User: The target is a bacterial acyl-CoA thioesterase.

Target sequence: MGALTNTRRVRIEWGDCDPMGIVFFPRYLAMFDASTHYLFERALGLNKYRAMQAYDFAGMPLVDVRARFLLPSRFGDDVDIESNIGEFRRSSFVVEHRLRKGDALAVECFETRVWIRRNPDQPNEMQSQPVPDDVKAKFEVS

Starting minibinder sequence: GKTYKEPLKEADERQDEIKDAARKLMHDGFDPDLVDVVVERAYDPEEDALDLRISFQPRKGRRR

Here is the predicted structure of the unmutated complex.
């Protein structure tokens, strides 16, 4: 029915900010990348290392990111990052992130990632593959 | 608060830093030396919003 959503609260620190105390854009990308991994951990019940052992899975690298910045975040802000899978494609999928300051949407982000495995015949090579159906099922909530 | 008009100008000046940060977020499956990072930006004055797109493209040919 609905998509599994993970929310985490993040405090904006000086290390995230330019000298004016405003978050430097690439710091948001790191926050969203972490939120993608927390979403998968919530869905699978396994951290990345364990998921790689349990599934034919070697990683989910980024291939595209789109973001819309509506409100700046400042040192000391507490923000909530909500994350869900918006779409599964053939071997790629889209992760949606919404960063909120209270009720206000500050950043909206869409990551396109690829599900990959190691080539069983040549283990140093990576291959894209469709996300397994039993993995996709973990991101649905009844 | 602040608008994104002024940070858009700073983002143009710091594009290499943005590309480097994006490369560091690439995980297993891609060699960062084989990928070009393309950054596209647009300011929307009606909503006072910054749109950002980052794409990872195979590097054409070998560089030397």
């Amino acid at each position: 029915m609905g998509a599994l959503t993970n929310t985490r609260r993040v405090r904006i620190e000086w290390g995230d900010c330019d000298p004016m105390g405003i978050v430097f854009f690439p710091r948001y990308l790191a926050m969203f990348d972490a939120s993608t991994h927390y979403l998968f951990e919530r869905a699978l019940g396994l951290n990345k290392y364990r998921a790689m052992q349990a599934y034919d899975f070697a990683g989910m690298p980024l291939v595209d990111v789109r973001a819309r910045f509506l409100l700046p975040s400042r040192f000391g802000d507490d923000v909530d990052i909500e994350s869900n899978i918006g779409e599964f494609r053939r071997s790629s999928f889209v992760v949606e992130h919404r960063l909120r300051k209270g009720d206000a949407l500050a950043v909206e982000c869409f990551e396109t990632r690829v599900w990959i495995r190691r080539n069983p015949d040549q283990p140093n090579e990576m291959q894209s593959q469709p996300v397994p159906d039993d993995v996709k099922a973990k991101f649905e909530v009844s | 608060g602040k608008t994104y008009k002024e940070p858009l100008k700073e983002a143009d000046e710091r594009q290499d830093e943005i590309k480097d940060a994006a490369r560091k977020l690439m995980h297993d499956g891609f060699d960062p030396d084989l990928v070009d990072v393309v950054v596209e930006r647009a300011y929307d004055p009606e909503e006072d919003a910054l749109d950002l797109r980052i794409s990872f493209q195979p590097r054409k040919g070998r560089r030397r």

Advisor: All structures and effects on binding here are computed predictions, not measurements.

User: In the binder's second strand, A49 rests on target R68, while R53 forms a salt bridge with target D64 and lies against R66. Does A49K with R53E enhance affinity, reduce it, or leave it alone?

Advisor: It is predicted to reduce affinity, so the start remains the working design. No reliable bound arrangement emerges. Plausibly K49 repels target R68 and E53 repels target D64, but their effects can't be separated.

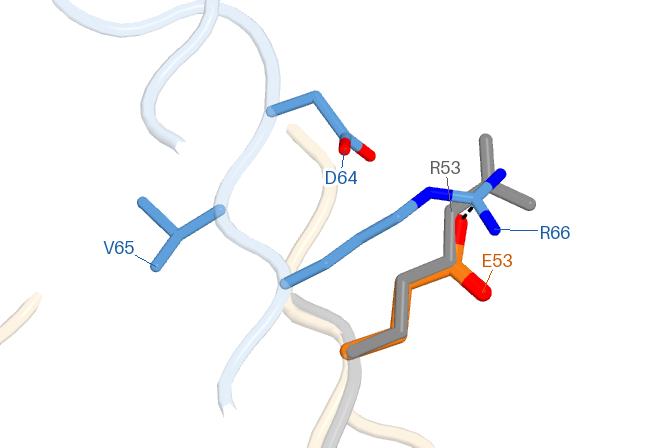
R53E is shown with target D64, V65 and R66, the old side chain in gray, the new in orange and the target in blue. In every panel, a dashed line is a polar contact in that particular model; the text counts only contacts that most of the models share.

User: Binder R14, in the first helix, leans on target F24, and loop residue D28 grazes target K48, A58 and P61. Is the binder improved by R14K with D28S?

Advisor: It appears not; predicted binding hardly changes, and neither is kept. K14 has no stable contact and S28 just brushes target M126, so the original contacts seem replaceable here.

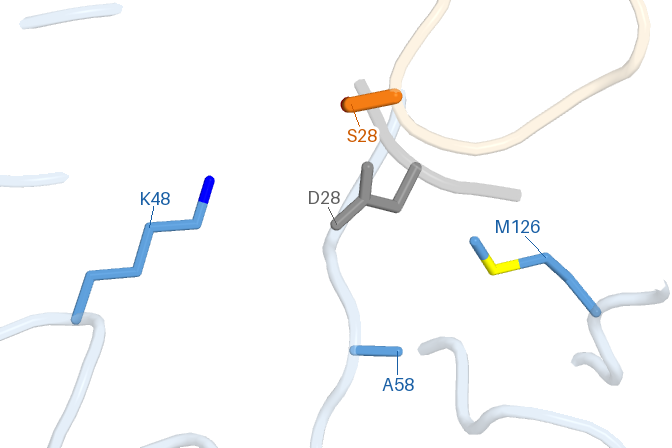
D28S is shown with target K48, A58 and M126.

User: So if I introduce only D28E at that lightly engaged loop position, does binding go down?

Advisor: No, it holds steady in the prediction, and D28 stays. The longer E28 forms a salt bridge with target K48, perhaps too exposed to water to add much.

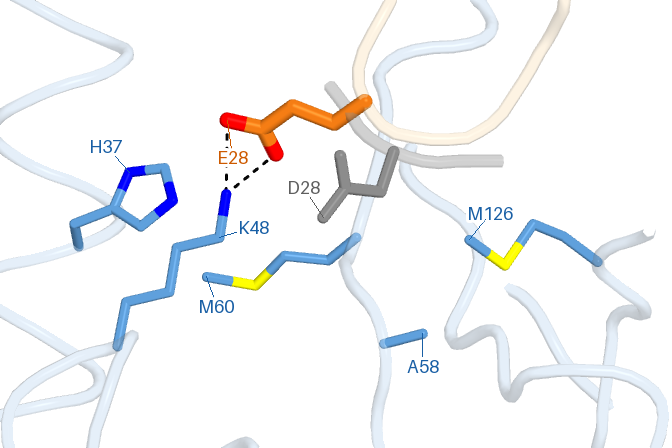
D28E is shown with target K48, A58 and M60.

User: Binder K2, in a loop, has no lasting contact, and R53 pairs with target D64. Is my colleague right that K2F with R53H binds more poorly?

Advisor: No, it is predicted to bind more strongly, and becomes the working design. F2 settles against target I22 and P72. H53 hydrogen-bonds to target D64 and R66, still lying against the latter, while binder E17 leaves target F24. Covering a hydrophobic patch and adding hydrogen bonds could both help.

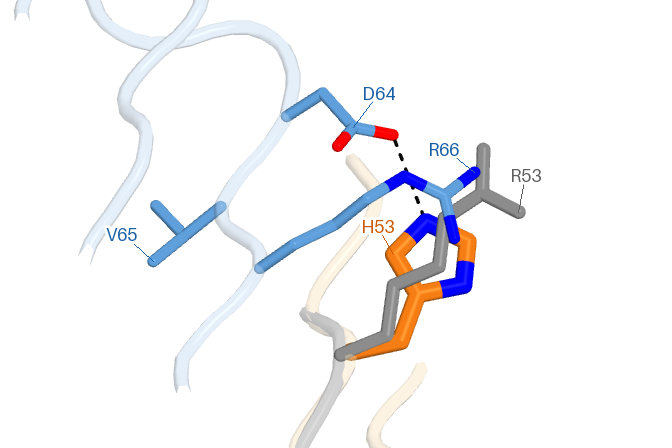
R53H is shown with target D64, V65 and R66.

User: Binder Q15, in the helix, has no stable target partner, and loop residue F30 sits on target P61. If Q15F and F30T were made, would binding suffer?

Advisor: No, it is expected to hold steady, and the working design stands. F15 finds no partner and T30 only skims target P61. Binder I54 gains contact with target L29, possibly offsetting the lost ring.

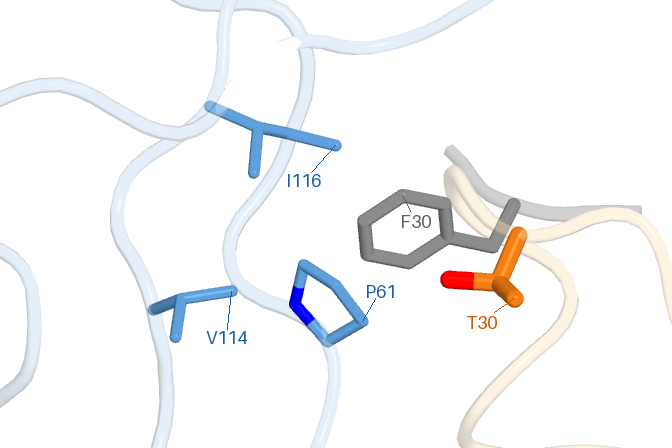
F30T is shown with target P61, V114 and I116.

User: Binder Y4, early in the helix, lies against target F69, L70 and L71 and hydrogen-bonds to the L71 backbone. How does Y4F look for binding?

Advisor: Unremarkable, with predicted binding about the same, so Y4 stays this round. F4 loses the hydrogen bond, keeps those neighbors and adds target P72, suggesting that the ring matters more than the hydroxyl.

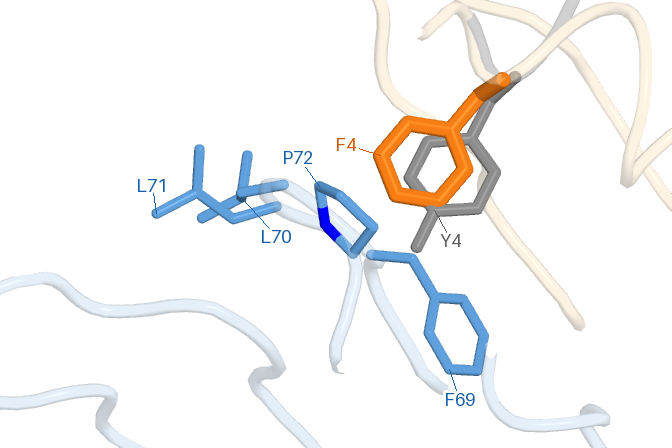
Y4F is shown with target F69, L70, L71 and P72.

User: Binder L50, in the second strand, meets target F69 through both its side chain and a backbone hydrogen bond. How would you classify L50D?

Advisor: As affinity-reducing in the prediction, so it is dropped. D50 keeps only the backbone bond, and binder F2 loses target I22 and P72 while binder Y4 loses F69. A charge probably suits this hydrophobic patch poorly.

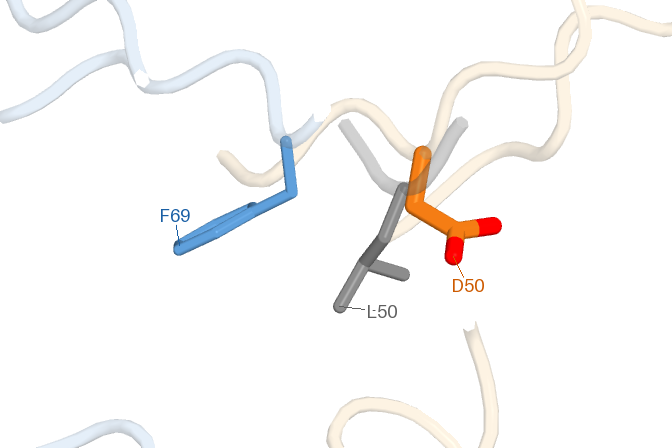
L50D is shown with target F69.

User: Binder P7, in the helix, makes no consistent contact. Is the binder improved by P7A?

Advisor: It appears so in the prediction, and the mutation joins the working design. A7 touches target F25, and binder Y4 reaches target P72. Alanine favors helices more than proline does, which may help seat this segment.

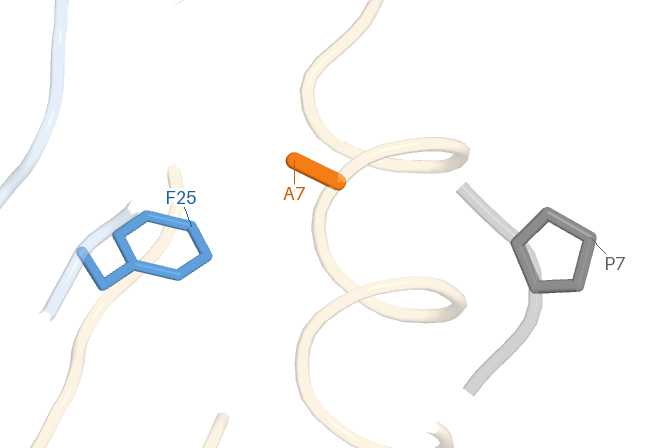
P7A is shown with target F25, the old binder laid onto the new pose.

User: Binder E10, in the helix, touches target F24 and the like-charged D18, while Y4 still lines target F69 through P72. If I introduce Y4F with E10V, does binding go down?

Advisor: No, predicted binding goes up, and both carry forward. F4 keeps the ring contacts without the hydrogen bond, and V10 rests on target F24. Since Y4F alone is neutral in an earlier round, relief of repulsion from target D18 is the likelier cause, though E10V is not tested alone.

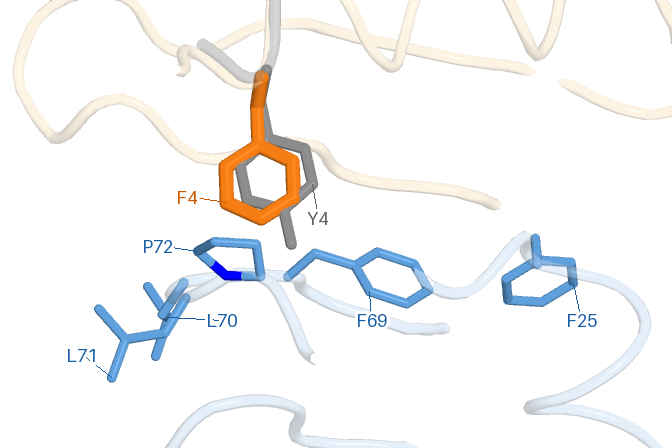
Y4F is shown with target F25 and F69 through P72.

User: In the binder's helix, A21 sits on target P26, and M26 grazes target P61 and L62. My colleague thinks A21W with M26L binds more poorly than the working design. Is that true?

Advisor: Yes, the prediction agrees with your colleague, and neither is kept. W21 touches target P26 and R27, while L26 stays peripheral. Binder V10, L52 and I54 lose target F24, F25 and L29, respectively. The bulky tryptophan may shift the binder, but M26L could contribute.

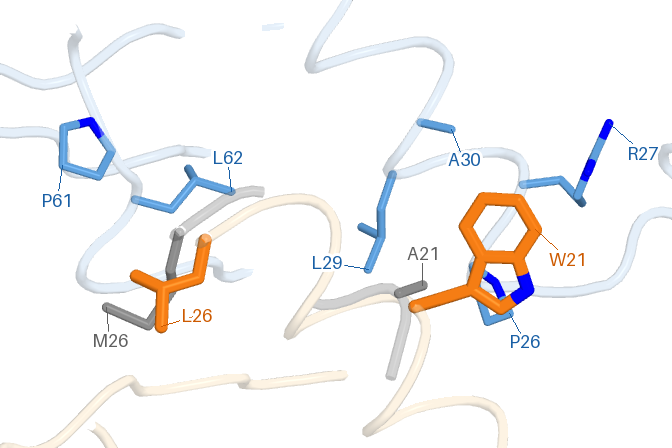
A21W and M26L are shown with target P26, R27, P61 and L62.

User: If L50V were made, where the binder's leucine meets target F69, would binding suffer?

Advisor: Yes, predicted binding would suffer greatly, so L50 stays. V50 keeps both interactions with target F69 and adds F25, but binder V10 and L52 lose target F24 and F25. The shorter, beta-branched side chain may fit differently, though the contacts don't explain so large a drop.

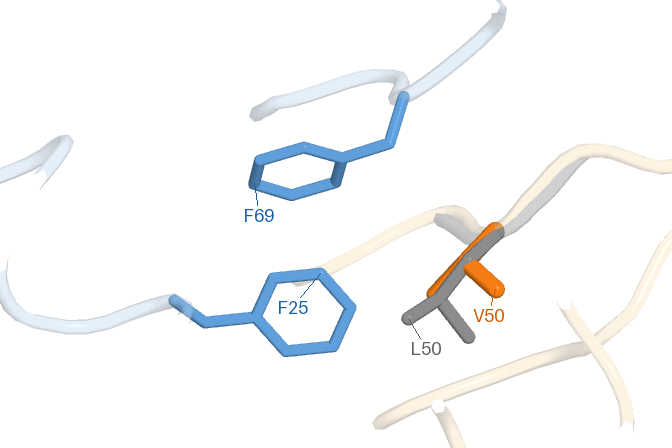
L50V is shown with target F25 and F69.

User: And how does L50M look, at the same spot against target F69?

Advisor: Poor; modelled binding deteriorates, and L50 again stays. M50 keeps the backbone bond and touches target F25 and F69, while binder V10 loses target F24. Leucine's shape seems to matter beyond its hydrophobicity.

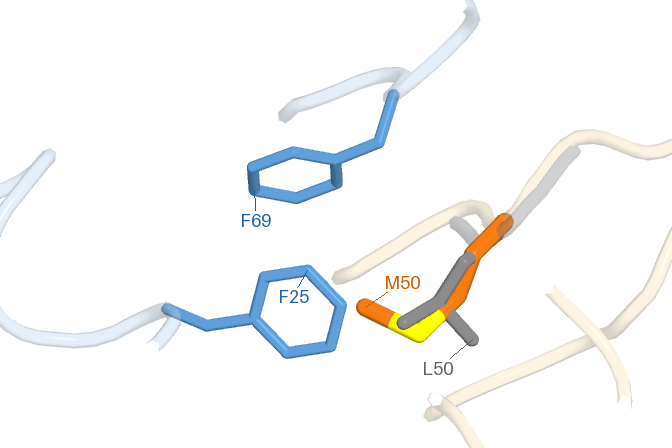
L50M is shown with target F25 and F69.

User: Binder Q15 still lacks a stable target contact. Is Q15L affinity-enhancing, affinity-reducing or neutral?

Advisor: Affinity-enhancing, as computed, and it enters the working design. L15 has no lasting contact either, so the interface doesn't explain the gain. Leucine might stabilize the helix in a way that phenylalanine, tried alongside F30T, does not.

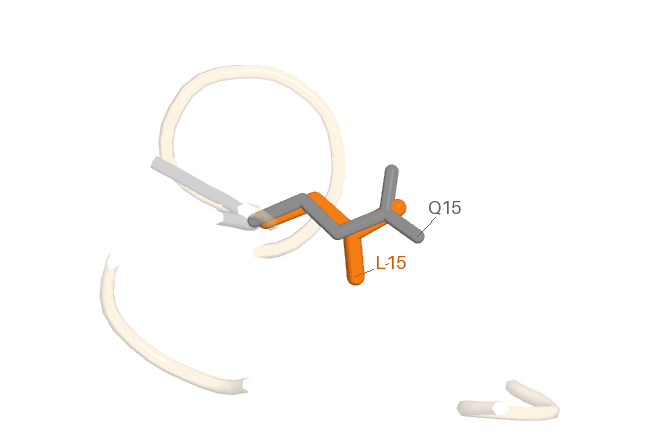
Q15L is shown, with no target residue near enough to draw.

User: Binder R14 lies against target F24. Is the binder improved by R14A?

Advisor: It appears not; predicted binding worsens sharply, and R14 stays. A14 still touches target F24, but binder V10 and I18 no longer do. Given that lysine is tolerated earlier, alongside D28S, length or positive charge near target D18 may be what counts.

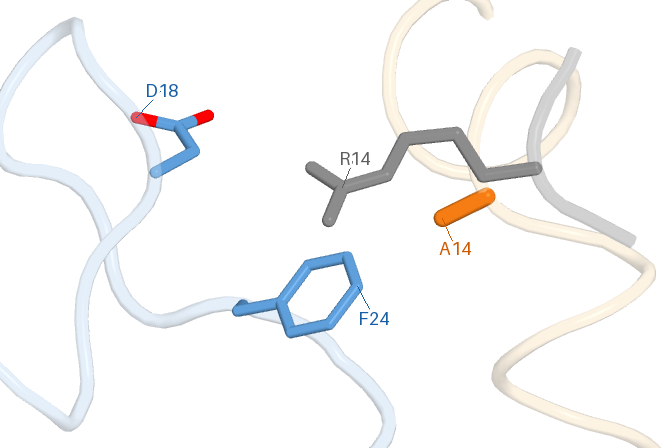
R14A is shown with target D18 and F24.

User: So if I introduce R14N instead, beside target F24, does binding go down?

Advisor: Yes, it drops in the prediction, so this is set aside. N14 touches target F24, yet binder V10 and I18 again lose it. A short, neutral polar group apparently can't replace arginine.

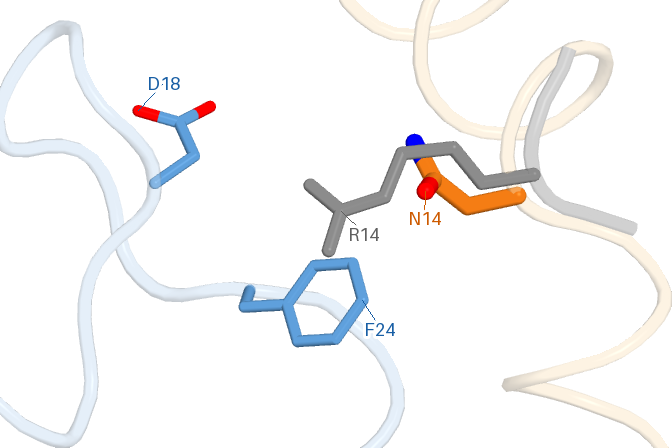
R14N is shown with target D18 and F24.

User: Binder S55, in the second strand, only brushes target V63 and D64. My colleague expects S55N to weaken binding. What is your opinion?

Advisor: Predicted binding is comparable, and S55 stays. N55 hydrogen-bonds to target D64 and the V63 backbone, but binder I18 and L52 lose target F25, among other shifts. The gains and losses may cancel.

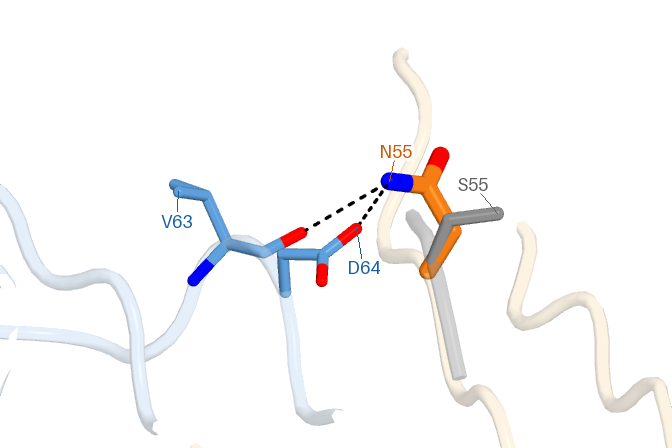
S55N is shown with target V63 and D64.

User: Binder F2 covers target I22 and P72, and R14 meets target F24. Would binding suffer with F2G and R14P?

Advisor: Yes, it is predicted to suffer severely, and neither is kept. G2 scarcely reaches target P72, and P14 has no stable contact. Binder V10 and I18 lose target F24, though binder E13 picks it up. Removing the ring and putting proline mid-helix could each be costly.

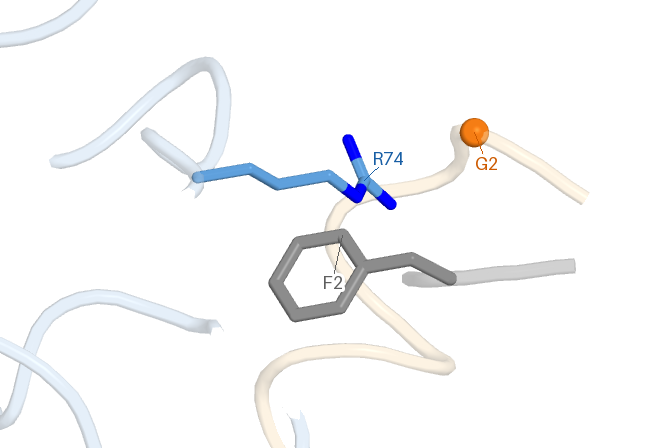
F2G is shown with target R74, the old binder laid onto the new pose.

User: How does R14Y look, in place of the binder's arginine on target F24?

Advisor: Poor; computed binding weakens, so R14 remains. Y14 touches target F24, but binder V10 and I18 lose it. Size without arginine's flexibility and charge seems insufficient.

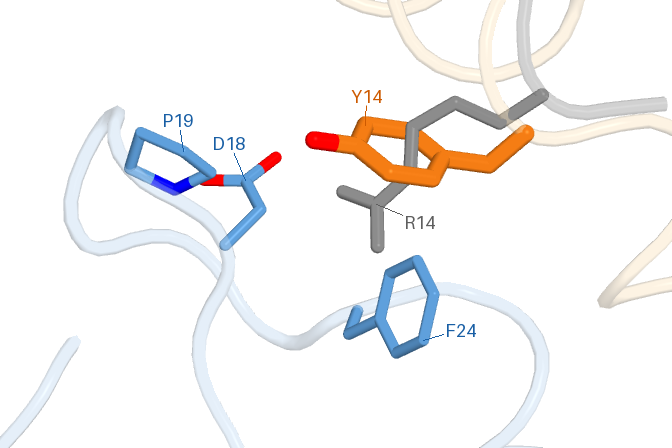
R14Y is shown with target D18, P19 and F24.

User: Which design comes out best overall?

Advisor: The one carrying K2F, Y4F, P7A, E10V, Q15L and R53H. It is predicted to bind far better than the start, with a confidently modelled interface.

Its sequence: GFTFKEALKVADERLDEIKDAARKLMHDGFDPDLVDVVVERAYDPEEDALDLHISFQPRKGRRR

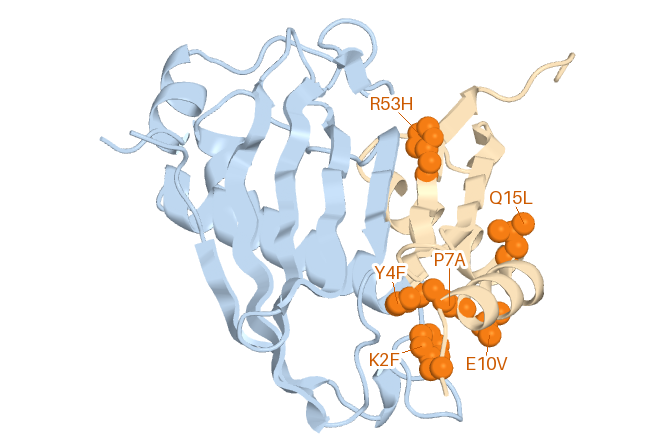
The whole final complex is shown with the target pale blue, the binder pale orange and side chains that differ from the start as orange spheres.

User: What does this target want from a binder?

Advisor: The predictions favor a strand that pairs with the target's own, with binder L50, L52 and I54 making backbone hydrogen bonds to target F69, A67 and V65. Position 50 prefers leucine to aspartate, valine or methionine. Alongside, binder H53 hydrogen-bonds to target D64 and R66, and binder D44 and D51 form salt bridges with target R68.

They also favor hydrophobic cover: binder F2 on target I22 and P72, an aromatic ring at binder position 4 along target F69 through P72, and binder V10, I18 and A21 over target F24 through P26. Binder L25, F30 and F56 cover the area around target P61 and L62. The helix does best with alanine at 7, leucine at 15 and a long, positive side chain at 14.

The predictions argue against like charges facing target D18, D64 or R68, and possibly against bulk at binder position 21, though those lessons come from paired mutations. Extra polar contacts from binder positions 28 and 55 bring no predicted gain.